# Design review: a nanobody against a DUF985 domain-containing protein

The starting design is a 114-residue nanobody that rests all three of its binding loops (CDRs) against a DUF985 domain-containing protein from Polynucleobacter. All structures and effects on binding are computed, not measured.

Target sequence: MPNNKTQTQTQTQTQTQIQEIVQRLELLPHPEGGFYREVYRAPLMIDVPTLNGTRPAYTSIYFLLPGNSFSAWHKVASDESWFFHSGCSLTIYMMNALGRLEEHILGPDASFQKMIPANTWFAARTNQPDSYSLVSCAVAPGFEFSDFELGRRQQLLDLFGEEYKAIIADLTRE

Starting sequence: QVQLVESGGGLVQVGGSLRLSCVVSGSDIKNYLIGWYRQAPGKRREMVADIFGGDPTLYAGSVKGRFTISRDNAKKTSYLQMNNVKPEDTGVYYCRLVVLFEYWGQGTQVTVSS

Predicted structure:
């Protein structure tokens, strides 16, 4: 059963901070989860034979991830770098070339950036549920939604096996 | 308060068409994420289609080419056009809106008869 939201939900101080950031940075919901706004799309177009077309040289976004949400498992056809700005630490989960799960922490007391290689399934969530993480993401060659694939639970189970069932189930939109 | 009301579900024959509507009250839908999910008996809810800021669309692989999501911002309504329906399309279809919070409708039943 879907969880119907109460229309009288009491806001926390963190939810107020998130609301202010979303409004100030003019962020919009992303289908993977969280909120984003594209801040740059290069006017230089490059040929990308593996994508049968052209793409901007690069694109970048702000991305805000609330603690009560997650960036669902997804794949992008270009390299994507994440750059930590503020909030609590977050963990990026990615399936490496050997089919094993890697965890990478970004945050004020951890790394400030992480590159996720093209065509890698990855997901993310904050490490504190009552907080948020604000990052920038840069994609090169530049991002188009035709390059984006949102992972489905059964698809990912078929690809990576039952060993990772819990983290797959936790970070899929179903 | 934000409310989502789905309609247009019902019985449809295999290969037929059906159009679902989701009327939103208490919020704009322009530039926000609004989408359709479905749940078959005994299964988890799955994404069917999303439309969001700047009007890009995203479809589940199982419905791509057969279903089309659209919205009318003035009427605060999202539509899901379901063409060439298959038995596996049977389920309860839910409308989802993300502003700051995630909002769901109550769902509308779609039953595909062979």
């Amino acid at each position: 059963m879907p969880n119907n939201k109460t229309q009288t939900q009491t806001q926390t101080q963190t939810q107020t901070q998130i609301q202010e950031i979303v409004q100030r940075l003019e962020l919009l919901p992303h289908p993977e989860g969280g909120f984003y706004r594209e801040v740059y799309r290069a006017p230089l177009m490059i040929d990308v034979p593996t994508l049968n077309g052209t793409r901007p040289a690069y694109t970048s976004i702000y991305f805000l991830l609330p603690g009560n949400s997650f960036s669902a498992w997804h794949k992008v056809a270009s390299d994507e770098s994440w750059f930590f700005h503020s909030g609590c630490s977050l963990t990026i989960y990615m399936m490496n070339a050997l089919g094993r799960l890697e965890e990478h922490i970004l945050g004020p007391d951890a790394s400030f950036q992480k590159m996720i290689p093209a065509n890698t399934w990855f997901a993310a969530r904050t490490n504190q549920p009552d907080s948020y993480s604000l990052v920038s993401c840069a994609v090169a060659p530049g991002f188009e939604f035709s390059d984006f694939e949102l992972g489905r639970r059964q698809q990912l189970l078929d690809l990576f096996g039952e060993e990772y069932k819990a983290i797959i189930a936790d970070l899929t939109r179903e | 308060q934000v409310q989502l009301v789905e309609s247009g579900g019902g019985l449809v024959q295999v290969g037929g068409s059906l159009r679902l509507s989701c009327v939103v009250s208490g919020s704009d839908i322009k530039n926000y994420l609004i989408g359709w999910y479905r749940q078959a008996p005994g299964k988890r809810r799955e994404m069917v289609a999303d439309i969001f800021g700047g009007d890009p669309t995203l479809y589940a692989g199982s419905v791509k080419g057969r279903f089309t999501i659209s919205r009318d911002n003035a009427k605060k309504t999202s539509y899901l056009q379901m063409n060439n329906v298959k038995p596996e399309d049977t389920g309860v279809y839910y409308c989802r809106l993300v502003v700051l919070f995630e909002y769901w409708g109550q769902g509308t039943q779609v039953t595909v008869s062979s």

Numbering is sequential along each chain, with no antibody scheme. CDR1 covers target Leu28, Pro29 and Pro31, while CDR2 meets target Pro31, Phe145, Phe148 and Leu150. CDR3 touches target Pro29 and several glutamines near the N-terminus. Binder Arg44 and Arg96 sit near like charges, target Arg153 and Arg173 respectively.

Each step modifies the parent sequence, meaning the best design so far.

## 1. Leu33Ile, Pro56Ile and Phe101Leu

The predicted outcome of Leu33Ile, Pro56Ile and Phe101Leu for target engagement is a large improvement. In CDR1, Ile33 keeps target Pro29 and Pro31 and adds His30. In CDR2, Ile56 lies against target Phe145, as proline does. In CDR3, Leu101 gives up the phenylalanine's contacts with target Gln9 and Gln15. The pose also shifts, and no substitution can be credited alone. All three carry forward.

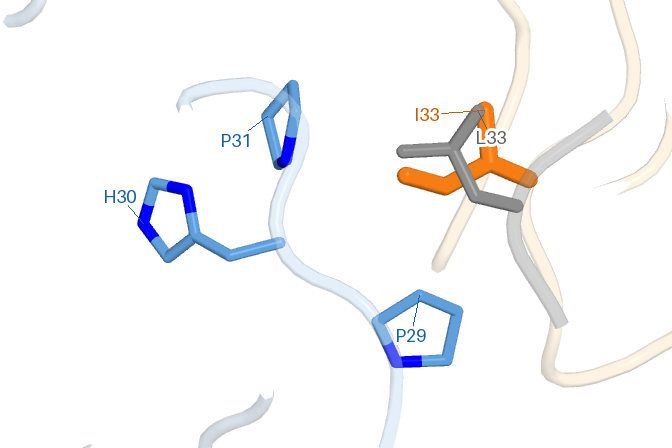
Leu33Ile beside target Pro29, His30 and Pro31, with the old side chain gray, the new one orange and target residues blue. Only one of the repeated predictions is pictured each time, with dashes for its possible hydrogen bonds; the discussion ignores those that don't recur across predictions.

## 2. Gly54Lys

Set against the parent sequence, the Gly54Lys variant shows superior predicted binding. Neither residue at this CDR2 position touches the target consistently, so contacts do not explain the gain. Lys54 is kept.

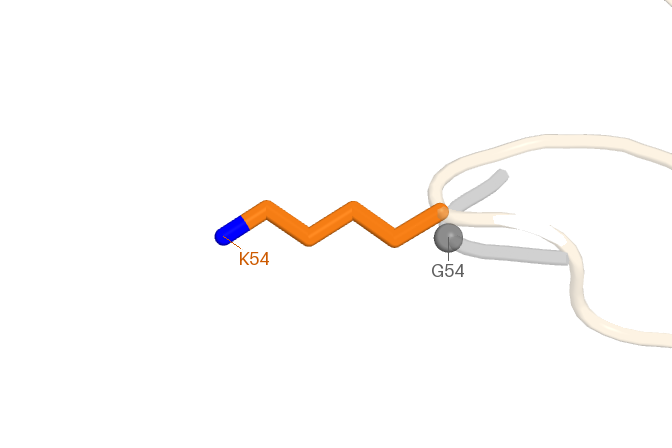
Gly54Lys, with no target residue near enough to draw.

## 3. Arg96Val

Judged against the parent sequence, the Arg96Val variant's modelled hold is looser. Valine removes a positive CDR3 charge near target Arg173 and makes no lasting contact of its own. Relieving repulsion would ordinarily help, so the contacts leave this loss unexplained. Arg96 stays.

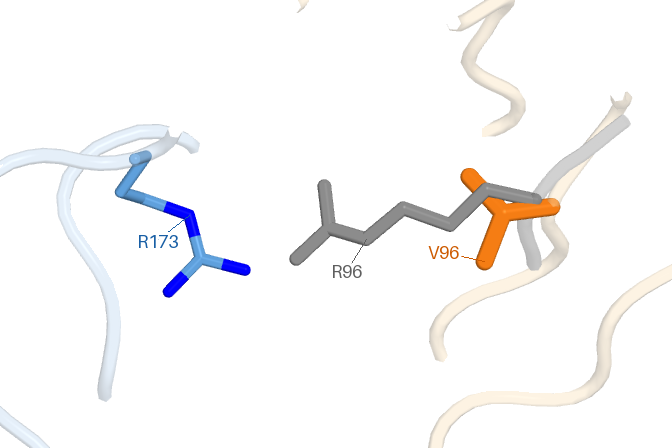
Arg96Val near target Arg173.

## 4. Ile33Ala

Ile33Ala is predicted to render the binder far less sticky toward the target. Isoleucine spans target Pro29, His30 and Pro31, whereas alanine reaches only Pro29. The pose shifts, and binder Tyr32 loses its contact with that proline. A lone methyl group is probably too small to cover this stretch, and Ile33 stays.

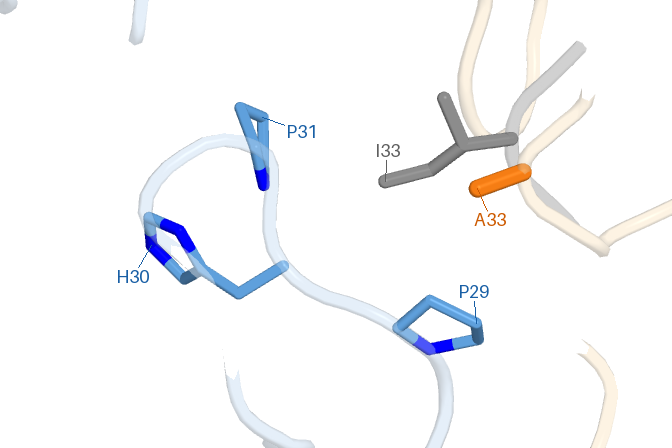
Ile33Ala beside target Pro29, His30 and Pro31.

## 5. Asn31Phe, Tyr32Val and Val99Ile

The computed outcome of Asn31Phe, Tyr32Val and Val99Ile is a large loss of engagement. In the parent sequence, Asn31 rests on target Leu28 and Tyr32 on target Pro29, while Val99 in CDR3 grazes target Pro29 and Phe35. The variant cannot be placed reliably, so its contacts are unknown and the cause is unclear. None is kept.

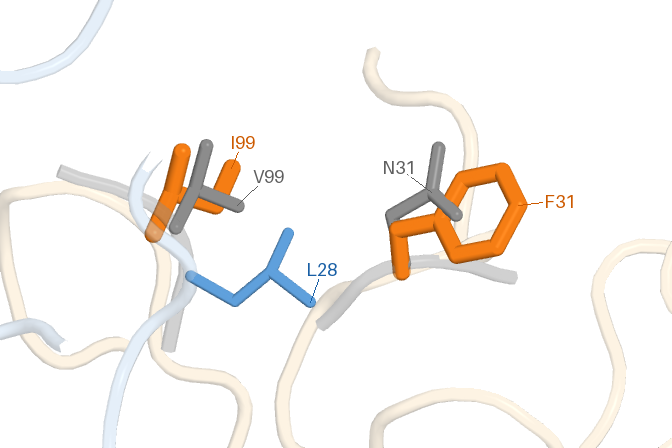
Asn31Phe and Val99Ile, shown with target Leu28.

## 6. Tyr32Phe

The Tyr32Phe variant's predicted binding is about the same as that of the parent sequence. Both rings lie against target Pro29, suggesting that the tyrosine hydroxyl contributes little. The substitution is not adopted.

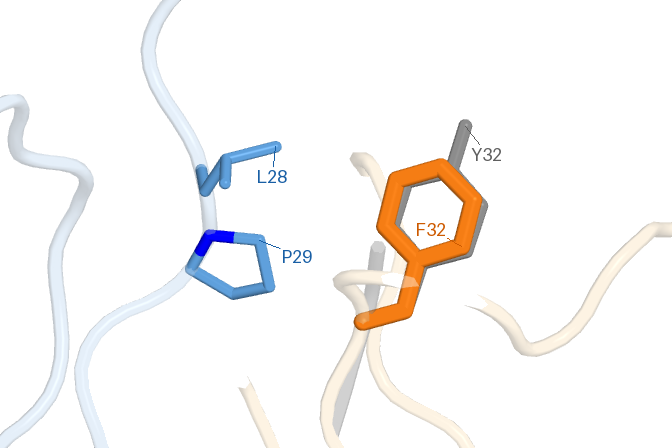
Tyr32Phe beside target Leu28 and Pro29.

## 7. Asn31His, Ile56Thr and Val98Leu

With Asn31His, Ile56Thr and Val98Leu, the expected hold on the target is far looser. His31 only brushes target Leu28 and Pro29, where asparagine sits against Leu28. Thr56 still meets target Phe145, and Leu98 in CDR3 still meets target Pro29. Poorer packing at 31 or added polarity at 56 may matter, but the effects cannot be separated. All three are dropped.

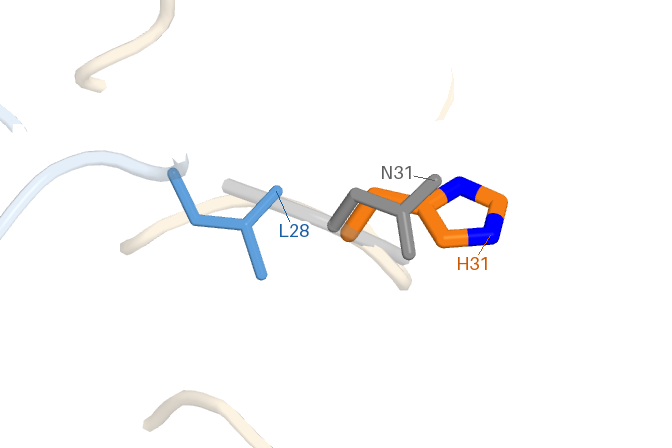
Asn31His beside target Leu28.

## 8. Leu58Tyr

In the model, Leu58Tyr makes the binder less sticky. This CDR2 leucine fits against target Pro31 and Phe148, while tyrosine merely skims Phe148. The larger, rigid ring probably fits this nonpolar patch poorly, and it is not kept.

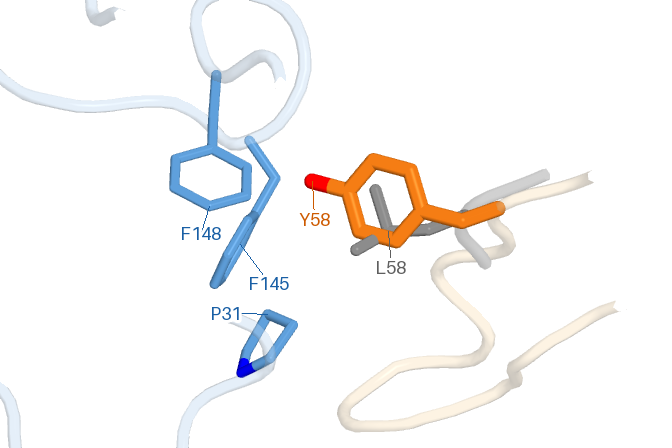
Leu58Tyr with target Pro31, Phe145 and Phe148.

## 9. Tyr32Val, Ile56Gln and Leu58Glu

The result of Tyr32Val, Ile56Gln and Leu58Glu is a large loss in predicted engagement. Val32 retains only faint contact with target Pro29, and Gln56 stays on target Phe145. Glu58 loses target Pro31 and just grazes Phe148 and Leu150. Polar and charged groups are costly to bury against a greasy surface, a plausible cause that this step does not isolate. The parent sequence stands.

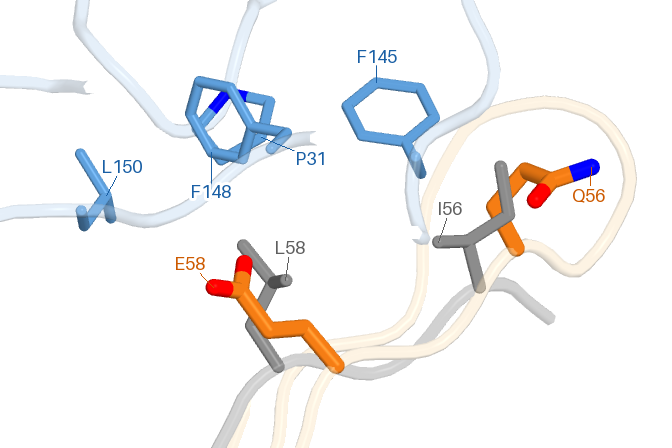
Leu58Glu and Ile56Gln with target Pro31, Phe145, Phe148 and Leu150.

## 10. Asn31Leu, Phe52Trp and Leu58Val

Set against the parent sequence, the variant with Asn31Leu, Phe52Trp and Leu58Val has far inferior computed binding. The original side chains cover target Leu28, Pro31, Phe145 and Phe148, with Phe52 in CDR2 bridging Pro31 and Phe145. No dependable pose emerges for the variant, so contacts cannot apportion the loss. None carries forward.

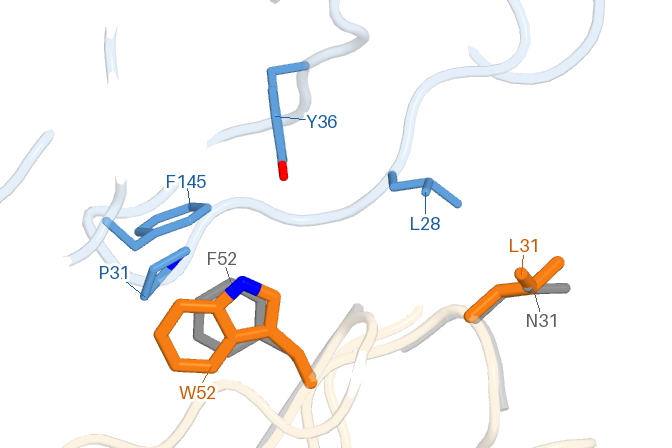
Phe52Trp and Asn31Leu with target Leu28, Pro31, Tyr36 and Phe145.

## 11. Ile33Leu, Asp50Asn and Leu58Met

With Ile33Leu, Asp50Asn and Leu58Met, the predicted hold is firmer. Leu33, the starting residue, keeps target Pro29 and Pro31 but gives up His30. In CDR2, Asn50 lightly touches target Pro31 and Leu150, where aspartate has no stable contact. Met58 retains target Pro31 and Phe148 and adds Leu150. Methionine's flexible reach and the removal of a charge may both suit this nonpolar patch, though neither is tested alone. All three are kept.

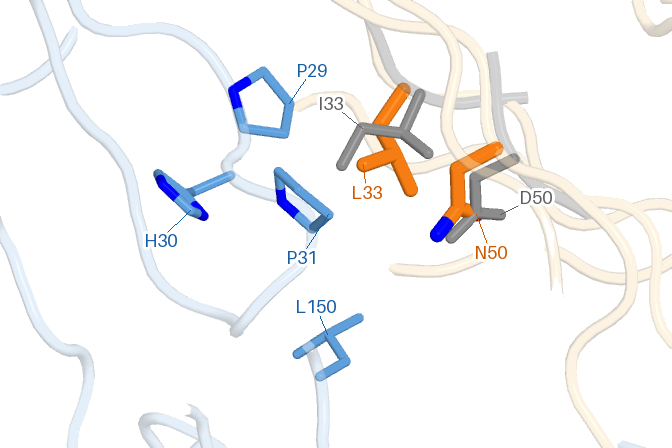
Ile33Leu and Asp50Asn with target Pro29, His30, Pro31 and Leu150.

## 12. Tyr32Gly

Tyr32Gly is predicted to render the binder stickier. Tyrosine lies against target Leu28 and Pro29, while glycine scarcely reaches Pro29. Elsewhere, binder framework Arg45 gains contact with target Glu174, and Leu100 in CDR3 with target Ile18. Removing the ring or freeing the backbone may let the rest of the binder settle closer. Gly32 carries forward.

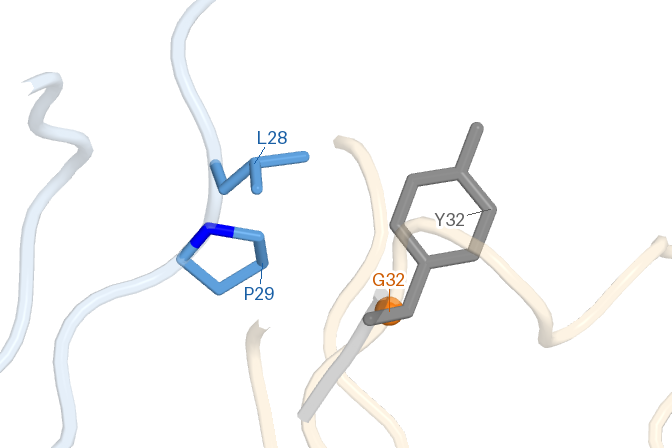
Tyr32Gly beside target Leu28 and Pro29.

## 13. Phe52Leu

The modelled outcome of Phe52Leu for engagement is a large loss. Leucine meets target Tyr36 instead of Pro31 and Phe145, and binder Met58 loses target Leu150. Hydrophobicity alone seems insufficient: a flat aromatic face probably suits the proline and phenylalanine rings better. Phe52 stays.

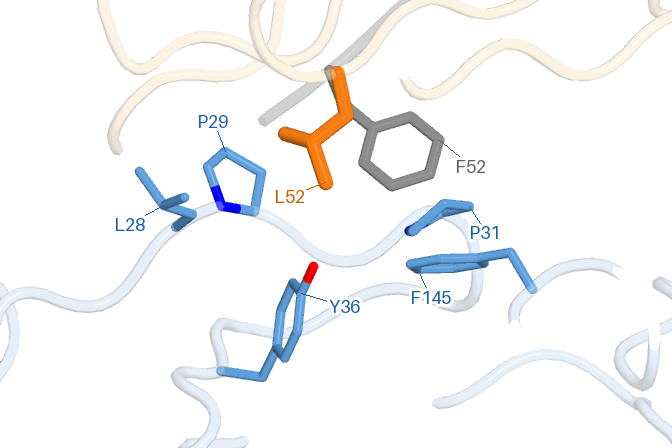
Phe52Leu with target Pro31, Tyr36, Phe145 and their neighbours.

## 14. Leu33Arg, Phe52Tyr and Val99Trp

The variant with Leu33Arg, Phe52Tyr and Val99Trp is far inferior to the parent sequence in predicted binding. Leu33 by now spans target Pro29, His30 and Pro31; arginine keeps only Pro29 and brings a like charge near target Arg173. Tyr52 leaves target Phe145 and lies along Pro29 to Pro31. Trp99 reaches target Gln19, Val22 and Phe35, well beyond valine's light touch.

In the shifted pose, binder Asn31 leaves target Leu28, and binder Gln1 and Asn31 form hydrogen bonds to target Thr8 and the Leu27 backbone, respectively. These new contacts apparently cannot replace the central packing. Nothing is kept.

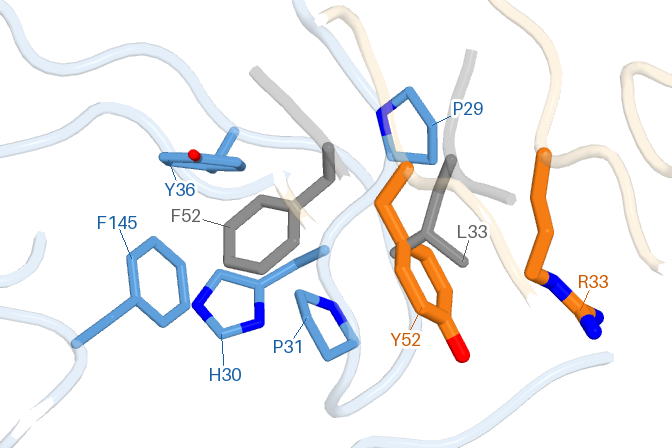
Phe52Tyr and Leu33Arg with target Pro29, His30, Pro31, Tyr36 and Phe145.

## 15. Gly32Pro, Asn50His and Leu100Phe

With Gly32Pro, Asn50His and Leu100Phe, the computed hold is far looser. Pro32 grazes target Pro29 as glycine does, His50 sits more fully on target Pro31, and Phe100 adds target Gln15 to Ile18 and Gln19. Binder Met58 trades target Leu150 for Phe145, while binder Arg45 and Val98 lose target Glu174 and Phe35, respectively. Added bulk or a stiffer loop may disturb the surrounding fit. All three are dropped.

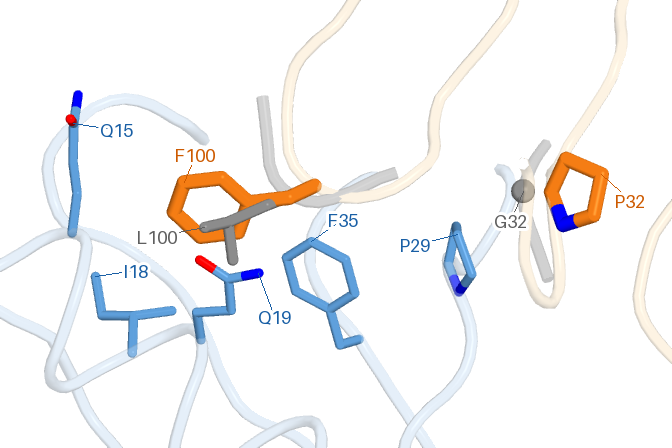
Leu100Phe and Gly32Pro with target Gln15, Ile18, Gln19, Pro29 and Phe35.

## 16. Leu33Asn

Leu33Asn is expected to make the binder far less sticky. Asparagine keeps target Pro29 but loses His30 and Pro31. Binder Arg44 and Arg45 also leave target Glu174, and Met58 leaves target Leu150. Since asparagine is close to leucine in size, nonpolar character appears to matter as well as reach. Leu33 stays.

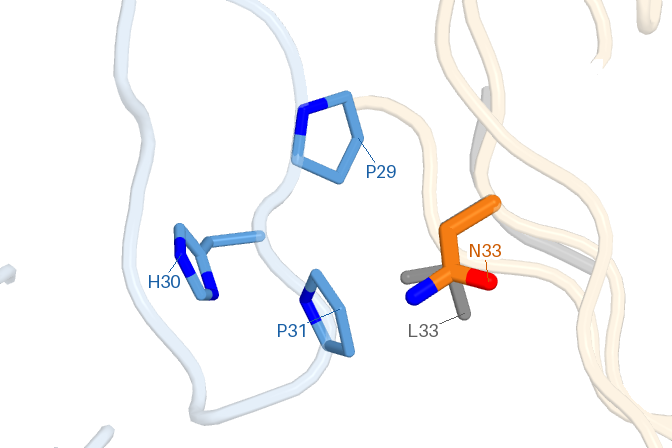
Leu33Asn beside target Pro29, His30 and Pro31.

## What this target wants from a binder

The best design comes from step 12: QVQLVESGGGLVQVGGSLRLSCVVSGSDIKNGLIGWYRQAPGKRREMVANIFGKDITMYAGSVKGRFTISRDNAKKTSYLQMNNVKPEDTGVYYCRLVVLLEYWGQGTQVTVSS

It carries Tyr32Gly, Asp50Asn, Gly54Lys, Pro56Ile, Leu58Met and Phe101Leu. Its predicted binding is far better than the starting design's, and its interface is modelled with confidence.

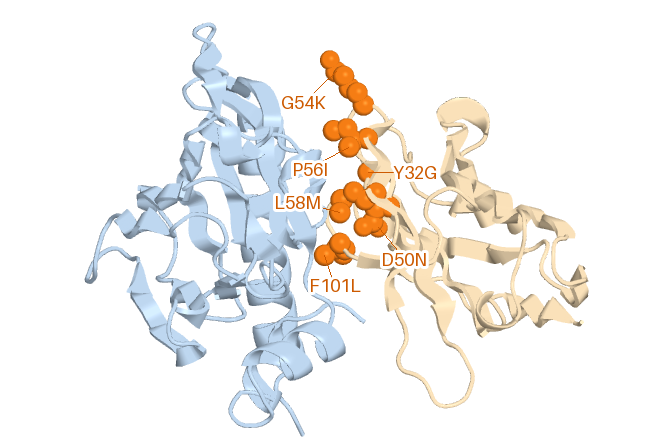
The final complex, with the target pale blue, the binder pale orange and side chains that differ from the start as orange spheres.

The predictions favor nonpolar coverage of target Pro29 to Pro31 and the adjoining Phe145, Phe148 and Leu150. The clearest binder preferences are leucine or isoleucine at 33 and phenylalanine at 52. Methionine or leucine suits 58, though Met58, Ile56 and Asn50 have support only from combined substitutions. Gly32 and Lys54 each help alone, despite little or no direct contact. Binder Asn31, Val98 and Leu100 extend the interface to target Leu28, Phe35, Ile18 and Gln19, but none is tested singly.

The predictions disfavor small or polar residues at 33, leucine at 52, tyrosine at 58 and valine at 96, despite the like charge near Arg96. They also caution against adding bulk at the edges when the central packing is lost along with it.